Recognizing a GIY-YIG nuclease family protein with an antibody Fv

The surface that the starting antibody covers centers on a helix bearing charged, polar and aromatic side chains, with a tryptophan and two arginines nearby. The target is a GIY-YIG nuclease family protein from Rhodobacterales, possibly just one domain of it. All structures and binding outcomes here are predictions drawn from computed models of the complex.

Target sequence: MIDKRTARAAYKEAPDRWVIYAARTGGQCWVGATPNLHAAENRLTFQLKMKSCTVPGMQTAHDGNLTVEALEELDATLGPLARQDAVKSLRAAWAERLGATAMTR

Starting Fv: VH: EVQLVQSGAEVKKPGESLRISCKGSGYTFSESSIEWVRQMPGKGLEWMGDIYLIDNDINYSPSFQGHVTISADKSISTAYLQWSSLKASDTAMYYCARIGPRRETVFDYWGQGTLVTVSS VL: DIVMTQTPLSLPVTPGEPASISCKSSQSLLGSRRNLIYLTWYLQKPGQSPQLLIYWASNRFSGVPDRFSGSGSGTDFTLKISRVEAEDVGVYYCQNGELYPFTFGQGTKLEIK

Computed backbone of the complex, before any changes:
């Protein structure tokens, strides 16, 4: 049974945070960044279903399964320019660490 | 103040091309979305597709894929909906809307609508 | 695609009386990651664009009177108006925001009678 009071507190206290994430399908991995992981997962899932995914190599690799996993949350106090730089750095670093493709877009 | 301002009404003939626009102001356009919604005369709302401007991700409803083109020009905070060859059945009101920050999949502000009339 | 079914499609109401609109989805609108219910209600007043009323099943948008309330979970949702006023006339739409493609209910036309 989900505690409605705890769920409401989590919802109210969940700040907008950029995350670095891994998307996996067909035994391959991509690393992206998003301010909204649920929305990013839903868009990728839909694009793969519609055969319209533009992430390089992902549509070709797709095997009917997609998993999306948060790797790291960015510091919420970063200004827009610092955040942009951090996204580029962290996305590249995670892609190298995982042997994955960095999503440049 | 968040605003979405759409281009004016259009009267067209079947087979003609058309591009209508939606200009956003009062917010960071490039980090948001523009959603397109059709309303045929006397009918309900139909989601046509969207563009997610952070990465120019474009998604179409299955009913509209291949029939319209969605695009944007971030430098002027404007999104577009385009037909290469209009049909009489494209007669409708077309709305743009955006998904608000931190309100996933919620269309919080809507444009005033663009009436497109396609008749001989 | 998630099918959204509204009842009733037409709702005549005497001013000052309550109104209730049902919306049912063909699949759960509960998101797996944040425990949010991705059900939105809009009102389209005559001659106007749709306007946001309720988001995530039960949250009123800024400026929406508290006589409007939303409830429900999973696949069954309700919009209630505790005391209908003349300005409430129009067509009410529920929307699936859980999965693409986004889909709307058929609309419920609320009229003063």
């Amino acid at each position: 049974m989900i505690d409605k009071r705890t769920a409401r507190a989590a919802y109210k206290e969940a700040p907008d945070r950029w995350v670095i994430y891994a998307a996996r399908t067909g035994g391959q991995c991509w690393v992206g960044a998003t301010p909204n992981l649920h929305a990013a997962e839903n868009r990728l899932t839909f694009q793969l279903k519609m055969k319209s995914c533009t992430v390089p190599g992902m549509q070709t690799a797709h095997d009917g399964n997609l998993t999306v996993e948060a790797l790291e949350e960015l510091d919420a106090t970063l200004g827009p320019l610092a955040r942009q730089d951090a996204v580029k750095s962290l996305r590249a670093a995670w892609a190298e660490r995982l042997g994955a493709t960095a999503m440049t877009r | 103040e968040v605003q979405l301002v759409q281009s004016g009404a259009e009267v067209k003939k079947p087979g003609e091309s058309l591009r209508i626009s939606c200009k956003g102001s009062g917010y960071t356009f490039s980090e948001s979305s523009i959603e397109w919604v059709r309303q045929m005369p006397g009918k309900g709302l139909e989601w046509m597709g969207d563009i997610y401007l952070i990465d120019n991700d474009i998604n179409y409803s299955p009913s509209f894929q291949g029939h319209v083109t969605i695009s944007a020009d971030k430098s002027i905070s404007t999104a577009y909906l385009q037909w290469s060859s209009l049909k009489a059945s494209d007669t409708a009101m077309y709305y743009c809307a955006r998904i608000g920050p931190r309100r996933e999949t919620v269309f919080d502000y809507w444009g005033q609508g663009t009436l497109v009339t396609v008749s001989s | 695609d998630i099918v959204m079914t509204q009842t009733p499609l037409s709702l005549p109401v005497t001013p000052g009386e309550p109104a209730s609109i049902s919306c049912k989805s063909s699949q759960s609108l509960l998101g797996s990651r944040r425990n949010l219910i991705y059900l939105t209600w809009y009102l389209q007043k005559p001659g106007q664009s749709p306007q946001l009323l309720i988001y995530w099943a039960s949250n009123r948008f800024s400026g929406v009177p508290d006589r409007f309330s939303g409830s429900g979970s999973g696949t069954d949702f309700t919009l209630k108006i505790s005391r209908v006023e003349a300005e409430d006339v129009g067509v009410y739409y529920c929307q699936n925001g859980e999965l693409y493609p986004f889909t709307f209910g058929q609309g419920t036309k609320l009229e003063i009678k």

Binder residues carry H: or L: for the heavy or light chain and are numbered sequentially along each; target residues have no prefix. Each design is built on and compared with the reference, the best so far, which is initially the starting Fv.

The first design swaps D to S at position H:55, which rests against R105, and G to R at position L:31, which grazes H38. It is a poorer predicted binder. The serine scarcely reaches R105, while the arginine hydrogen-bonds to H38 and N42 and pairs with E41. The pose shifts and L:R33 loses its packing on L37 and H38, so the new contacts may come at the expense of old ones.

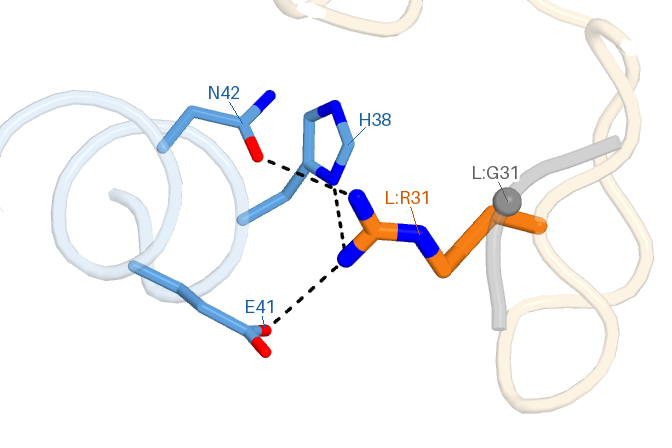
G to R at position L:31 beside H38, E41 and N42, with the old side chain gray (laid onto the new pose), the new one orange and the target blue. The close-ups each come from a single predicted structure, whose polar contacts are dashed; a bond that most other predictions lack is treated as absent in the text.

Next come W to Y at position L:56, which has no lasting target contact, and P to T at position L:101, which lies against F46. The result is a much poorer predicted binder. The tyrosine stays clear of the target and the threonine still meets F46, in a shifted pose. The contacts do not explain the loss, though proline's rigid ring may help shape this light-chain loop.

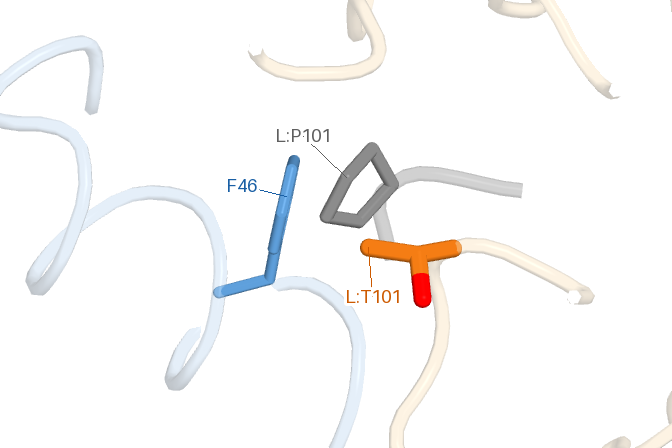
P to T at position L:101, with F46.

The third design swaps Y to R at position H:52, which packs against R43, and D to R at position H:57, which forms a salt bridge with R43 and a hydrogen bond with Q47. This is a far poorer predicted binder, with no reliable placement on the target. Two new positive charges beside R43 probably repel it.

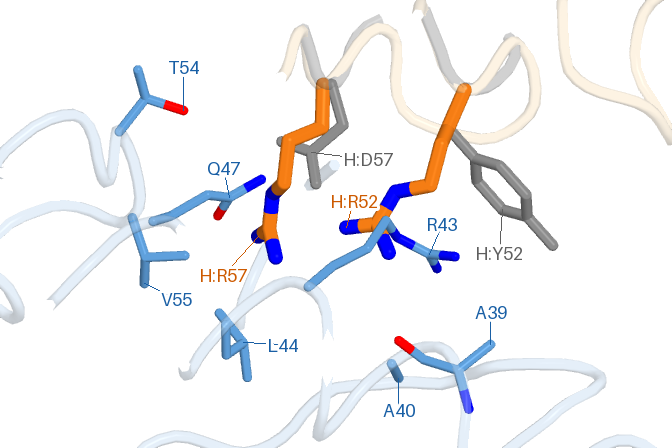
Arginines at H:52 and H:57, laid onto the reference pose near R43 and Q47.

Another design swaps R to N at position L:33 and E to Q at position L:98. The arginine lies against L37 and H38, pairs with E41 and hydrogen-bonds to the V68 backbone; the glutamate bonds to H38 and, through its backbone, N42. Predicted binding is about unchanged. The asparagine bonds to E41 and the V68 backbone, and the glutamine's backbone to H38. Neutral polar groups may suffice here, although the shifted pose also adds heavy-chain contacts with E13 and P15 that could offset a loss.

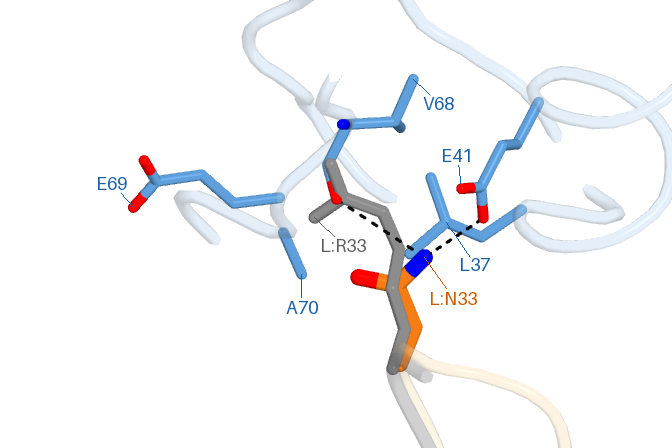
R to N at position L:33 near E41 and V68, with the old binder laid onto the new pose.

The same arginine changes in the fifth design, R to F at position L:33, along with Y to D at position H:52, the neighbor of R43. A poorer predicted binder results. The aspartate gains a salt bridge to R43, while the phenylalanine lies against L37, E41 and V68 in a shifted pose. Its inability to hydrogen-bond may outweigh the new charge pair.

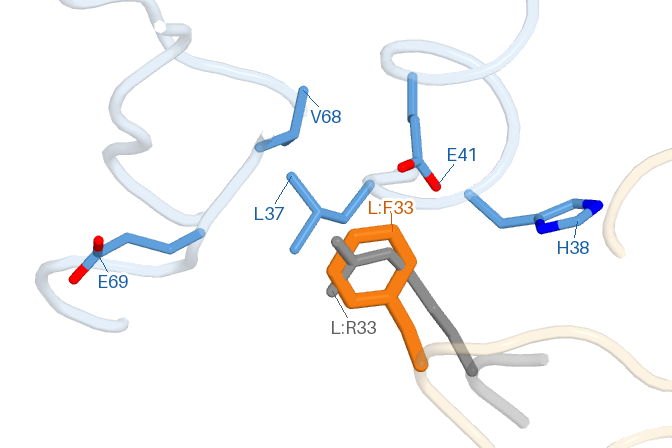
R to F at position L:33, among L37, H38, E41 and V68.

The sixth design swaps E to I at position L:98, the partner of H38 and N42, and Y to K at position L:100, whose ring meets N42, R43 and F46. It is a much poorer predicted binder, and its pose is uncertain. Isoleucine has no side-chain hydrogen bonds to offer, and lysine replaces a broad ring with a positive charge near R43; either could be responsible.

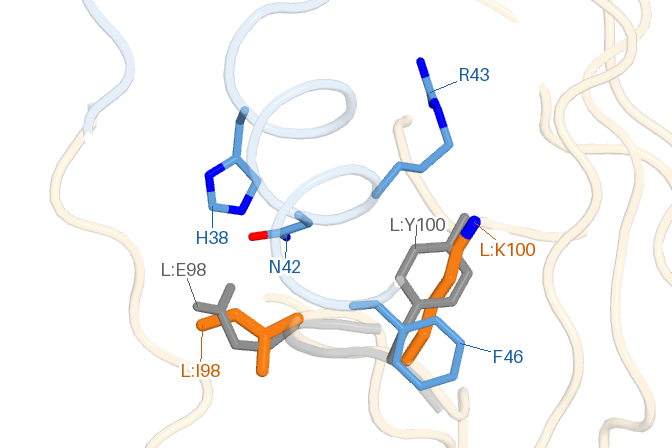
E to I at position L:98 and Y to K at position L:100, laid onto the reference pose by H38, N42, R43 and F46.

Then come N to M at position L:59, which makes no persistent contact, and P to L at position L:101, against F46. This too is a far poorer predicted binder, without a dependable pose. Leucine is nonpolar, so the proline's shape may matter more than its hydrophobicity, though the methionine could contribute.

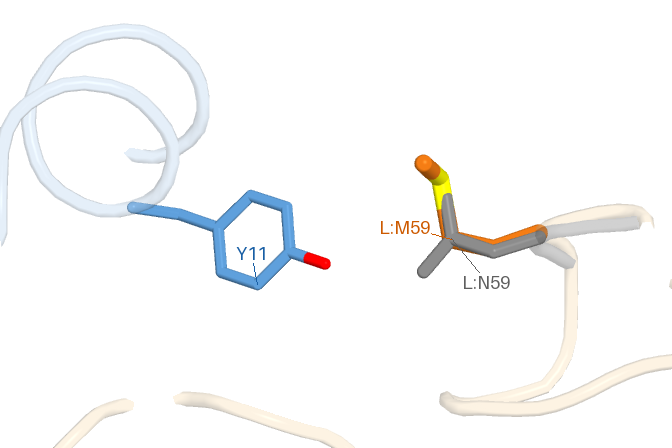
N to M at position L:59, laid onto the reference pose with Y11.

The eighth design swaps Y to E at position H:52, against R43, and N to L at position H:59, which touches F46 and hydrogen-bonds to Q47. It is a better predicted binder and becomes the reference, carrying both swaps forward. The glutamate forms a salt bridge with R43, as does H:D50 in the shifted pose, and the leucine lies across R43, F46 and Q47. Charge pairing and nonpolar packing may both help, but their shares cannot be separated.

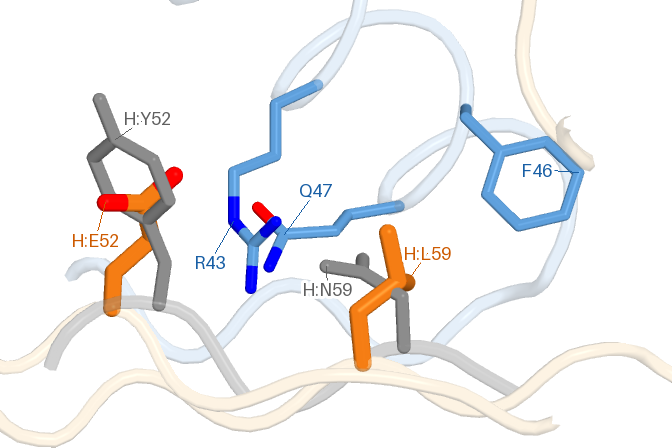
Y to E at position H:52 and N to L at position H:59, with R43, F46 and Q47.

The next swaps are D to I at position H:55, now only brushing R105, and P to I at position L:101, on F46. The design is a much poorer predicted binder and cannot be placed with confidence. Losing the proline is again a suspect, as is removing an acid near R105.

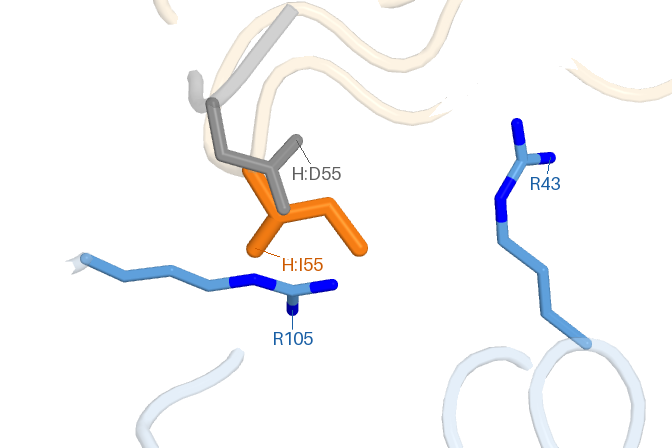
D to I at position H:55, laid onto the reference pose with R43 and R105.

The tenth design swaps L to V at position L:99, which grazes N42, and Y to N at position L:100, which covers N42, R43 and F46 and now hydrogen-bonds to R43. The pair gives a poorer predicted binder. Valine still grazes N42, but asparagine keeps only F46, suggesting that it is too small to span the helix face.

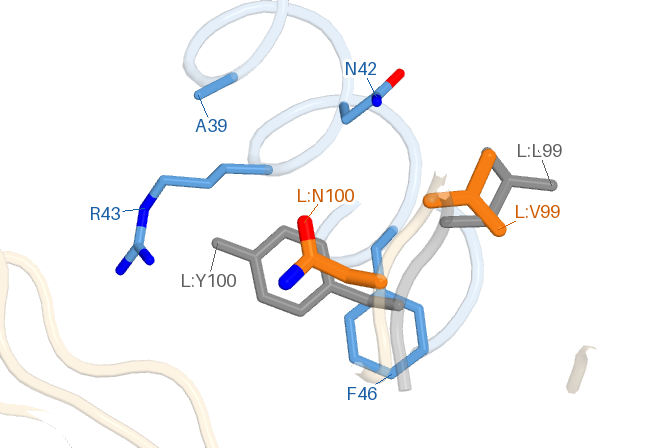
L to V at position L:99 and Y to N at position L:100, with N42, R43 and F46.

The eleventh swaps E to I at position H:52, salt-bridged to R43, and L to F at position L:99, at the edge of N42. A better predicted binder emerges, and it becomes the reference with both swaps. Isoleucine packs against R43, while phenylalanine makes no lasting contact. The pose shifts, bringing H:P101 onto E13 and L:S62 onto Y11. The gain may come from this repositioning, and a charge at H:52 appears dispensable.

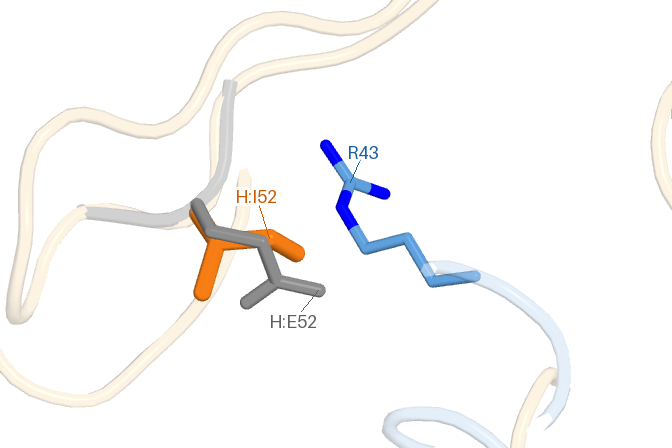
E to I at position H:52 beside R43, with the old binder laid onto the new pose.

The following design swaps T to Y at position H:28, against P80, and S to R at position L:62, against Y11. It is neither a better nor a poorer predicted binder to any clear degree, and the reference stays. Tyrosine keeps the P80 contact and arginine loses Y11, suggesting that these outlying positions are tolerant.

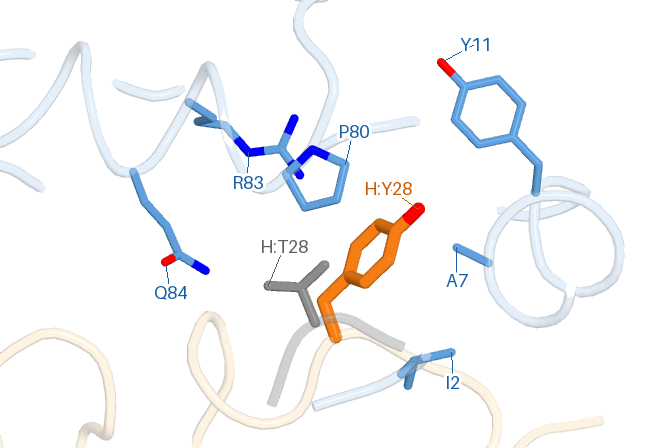
T to Y at position H:28, near P80, R83 and Q84.

The thirteenth swaps R to L at position H:103, which hydrogen-bonds to Y11, and P to D at position L:101, on F46. It is a far poorer predicted binder. Leucine loses touch with the target, and the shifted pose gives up contacts with E13 and R105. Aspartate still meets F46, but a charge probably suits that ring badly, and the proline's constraint is gone.

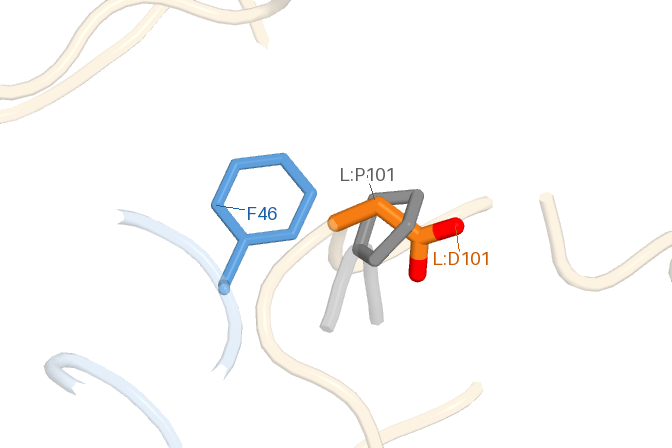
P to D at position L:101, with F46.

Another pair is D to N at position H:55, at the fringe of R105, and E to S at position L:98, which lies against H38 and hydrogen-bonds to it and N42. This makes a much poorer predicted binder. Asparagine packs against R105, but H:D57 loses its salt bridge there. Serine keeps only a backbone bond to N42, probably being too short to reach H38.

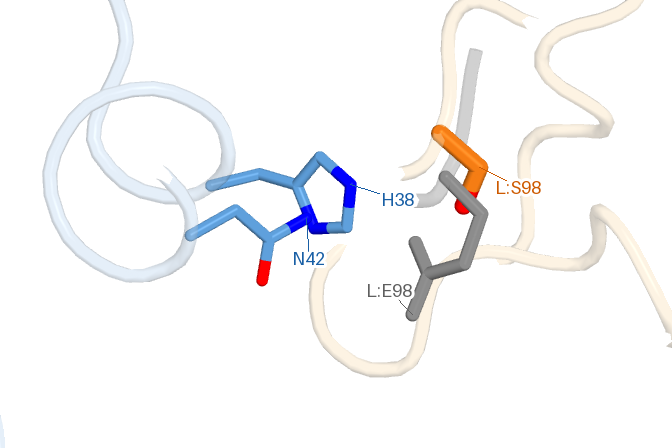
E to S at position L:98, with H38 and N42.

The fifteenth design swaps D to W at position H:57, which pairs with R43 and R105 and bonds to Q47, and P to N at position H:101, against E13. It is about as good a predicted binder as the reference, which is retained. Tryptophan spreads over A40, R43, L44, Q47 and R105 and keeps the Q47 bond; asparagine hydrogen-bonds to E13 and the A14 backbone. These contacts may compensate for the lost salt bridges.

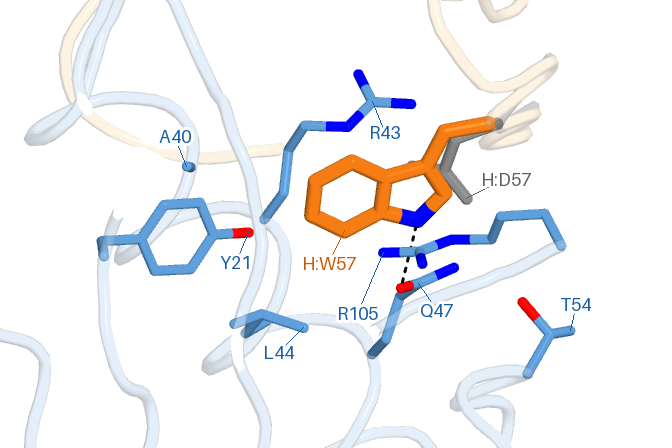
D to W at position H:57, among A40, R43, L44, Q47 and R105.

The sixteenth swaps L to K at position H:59, against R43 and F46, and R to M at position L:33, which engages L37, H38, E41 and the V68 backbone. It is a far poorer predicted binder with no trustworthy pose. Lysine may repel R43, and methionine cannot supply the arginine's polar bonds.

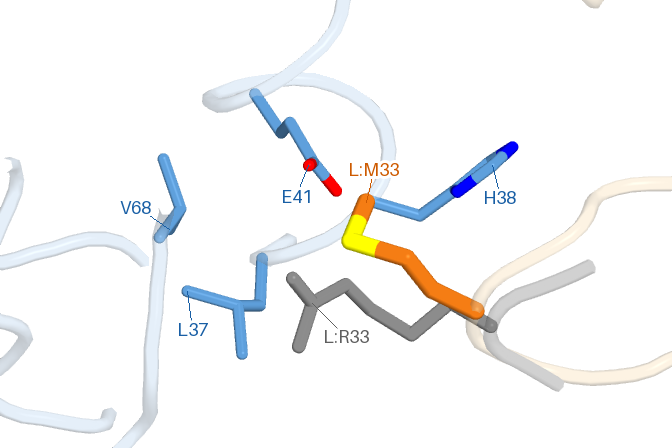
R to M at position L:33, laid onto the reference pose with L37, H38, E41 and V68.

The best design overall is the eleventh, a far better predicted binder than the start, with a confidently modeled interface. It carries Y to I at position H:52, N to L at position H:59 and L to F at position L:99.

Final Fv: VH: EVQLVQSGAEVKKPGESLRISCKGSGYTFSESSIEWVRQMPGKGLEWMGDIILIDNDILYSPSFQGHVTISADKSISTAYLQWSSLKASDTAMYYCARIGPRRETVFDYWGQGTLVTVSS VL: DIVMTQTPLSLPVTPGEPASISCKSSQSLLGSRRNLIYLTWYLQKPGQSPQLLIYWASNRFSGVPDRFSGSGSGTDFTLKISRVEAEDVGVYYCQNGEFYPFTFGQGTKLEIK

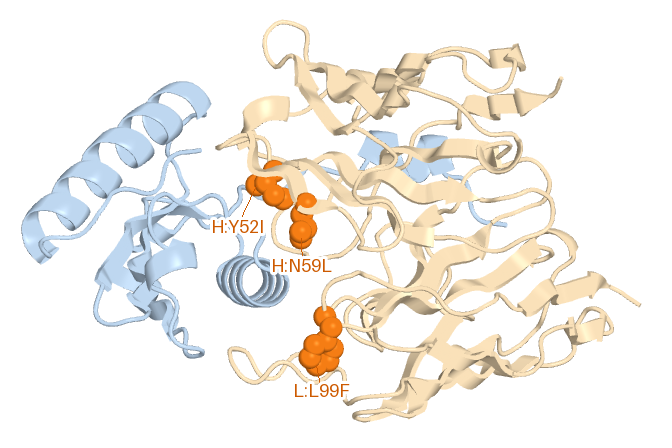
The final complex, with the target pale blue, the binder pale orange and the changed side chains as orange spheres.

The predictions favor a binder that encloses R43 and F46, with nonpolar side chains at H:52 and H:59, the tyrosine ring at L:100 and acids at H:50 and H:57, although tryptophan at H:57 is tolerated. Toward H38, E41 and N42 they favor hydrogen-bonding groups: arginine or asparagine at L:33, and glutamate or glutamine at L:98. Because every swap is tested with a partner, these preferences remain inferences. The changes to avoid are positive charge near R43, nonpolar side chains at L:33 or L:98, a short one at L:98, and loss of the proline at L:101 or the aspartate at H:55, whose replacements appear only in poorer predicted binders.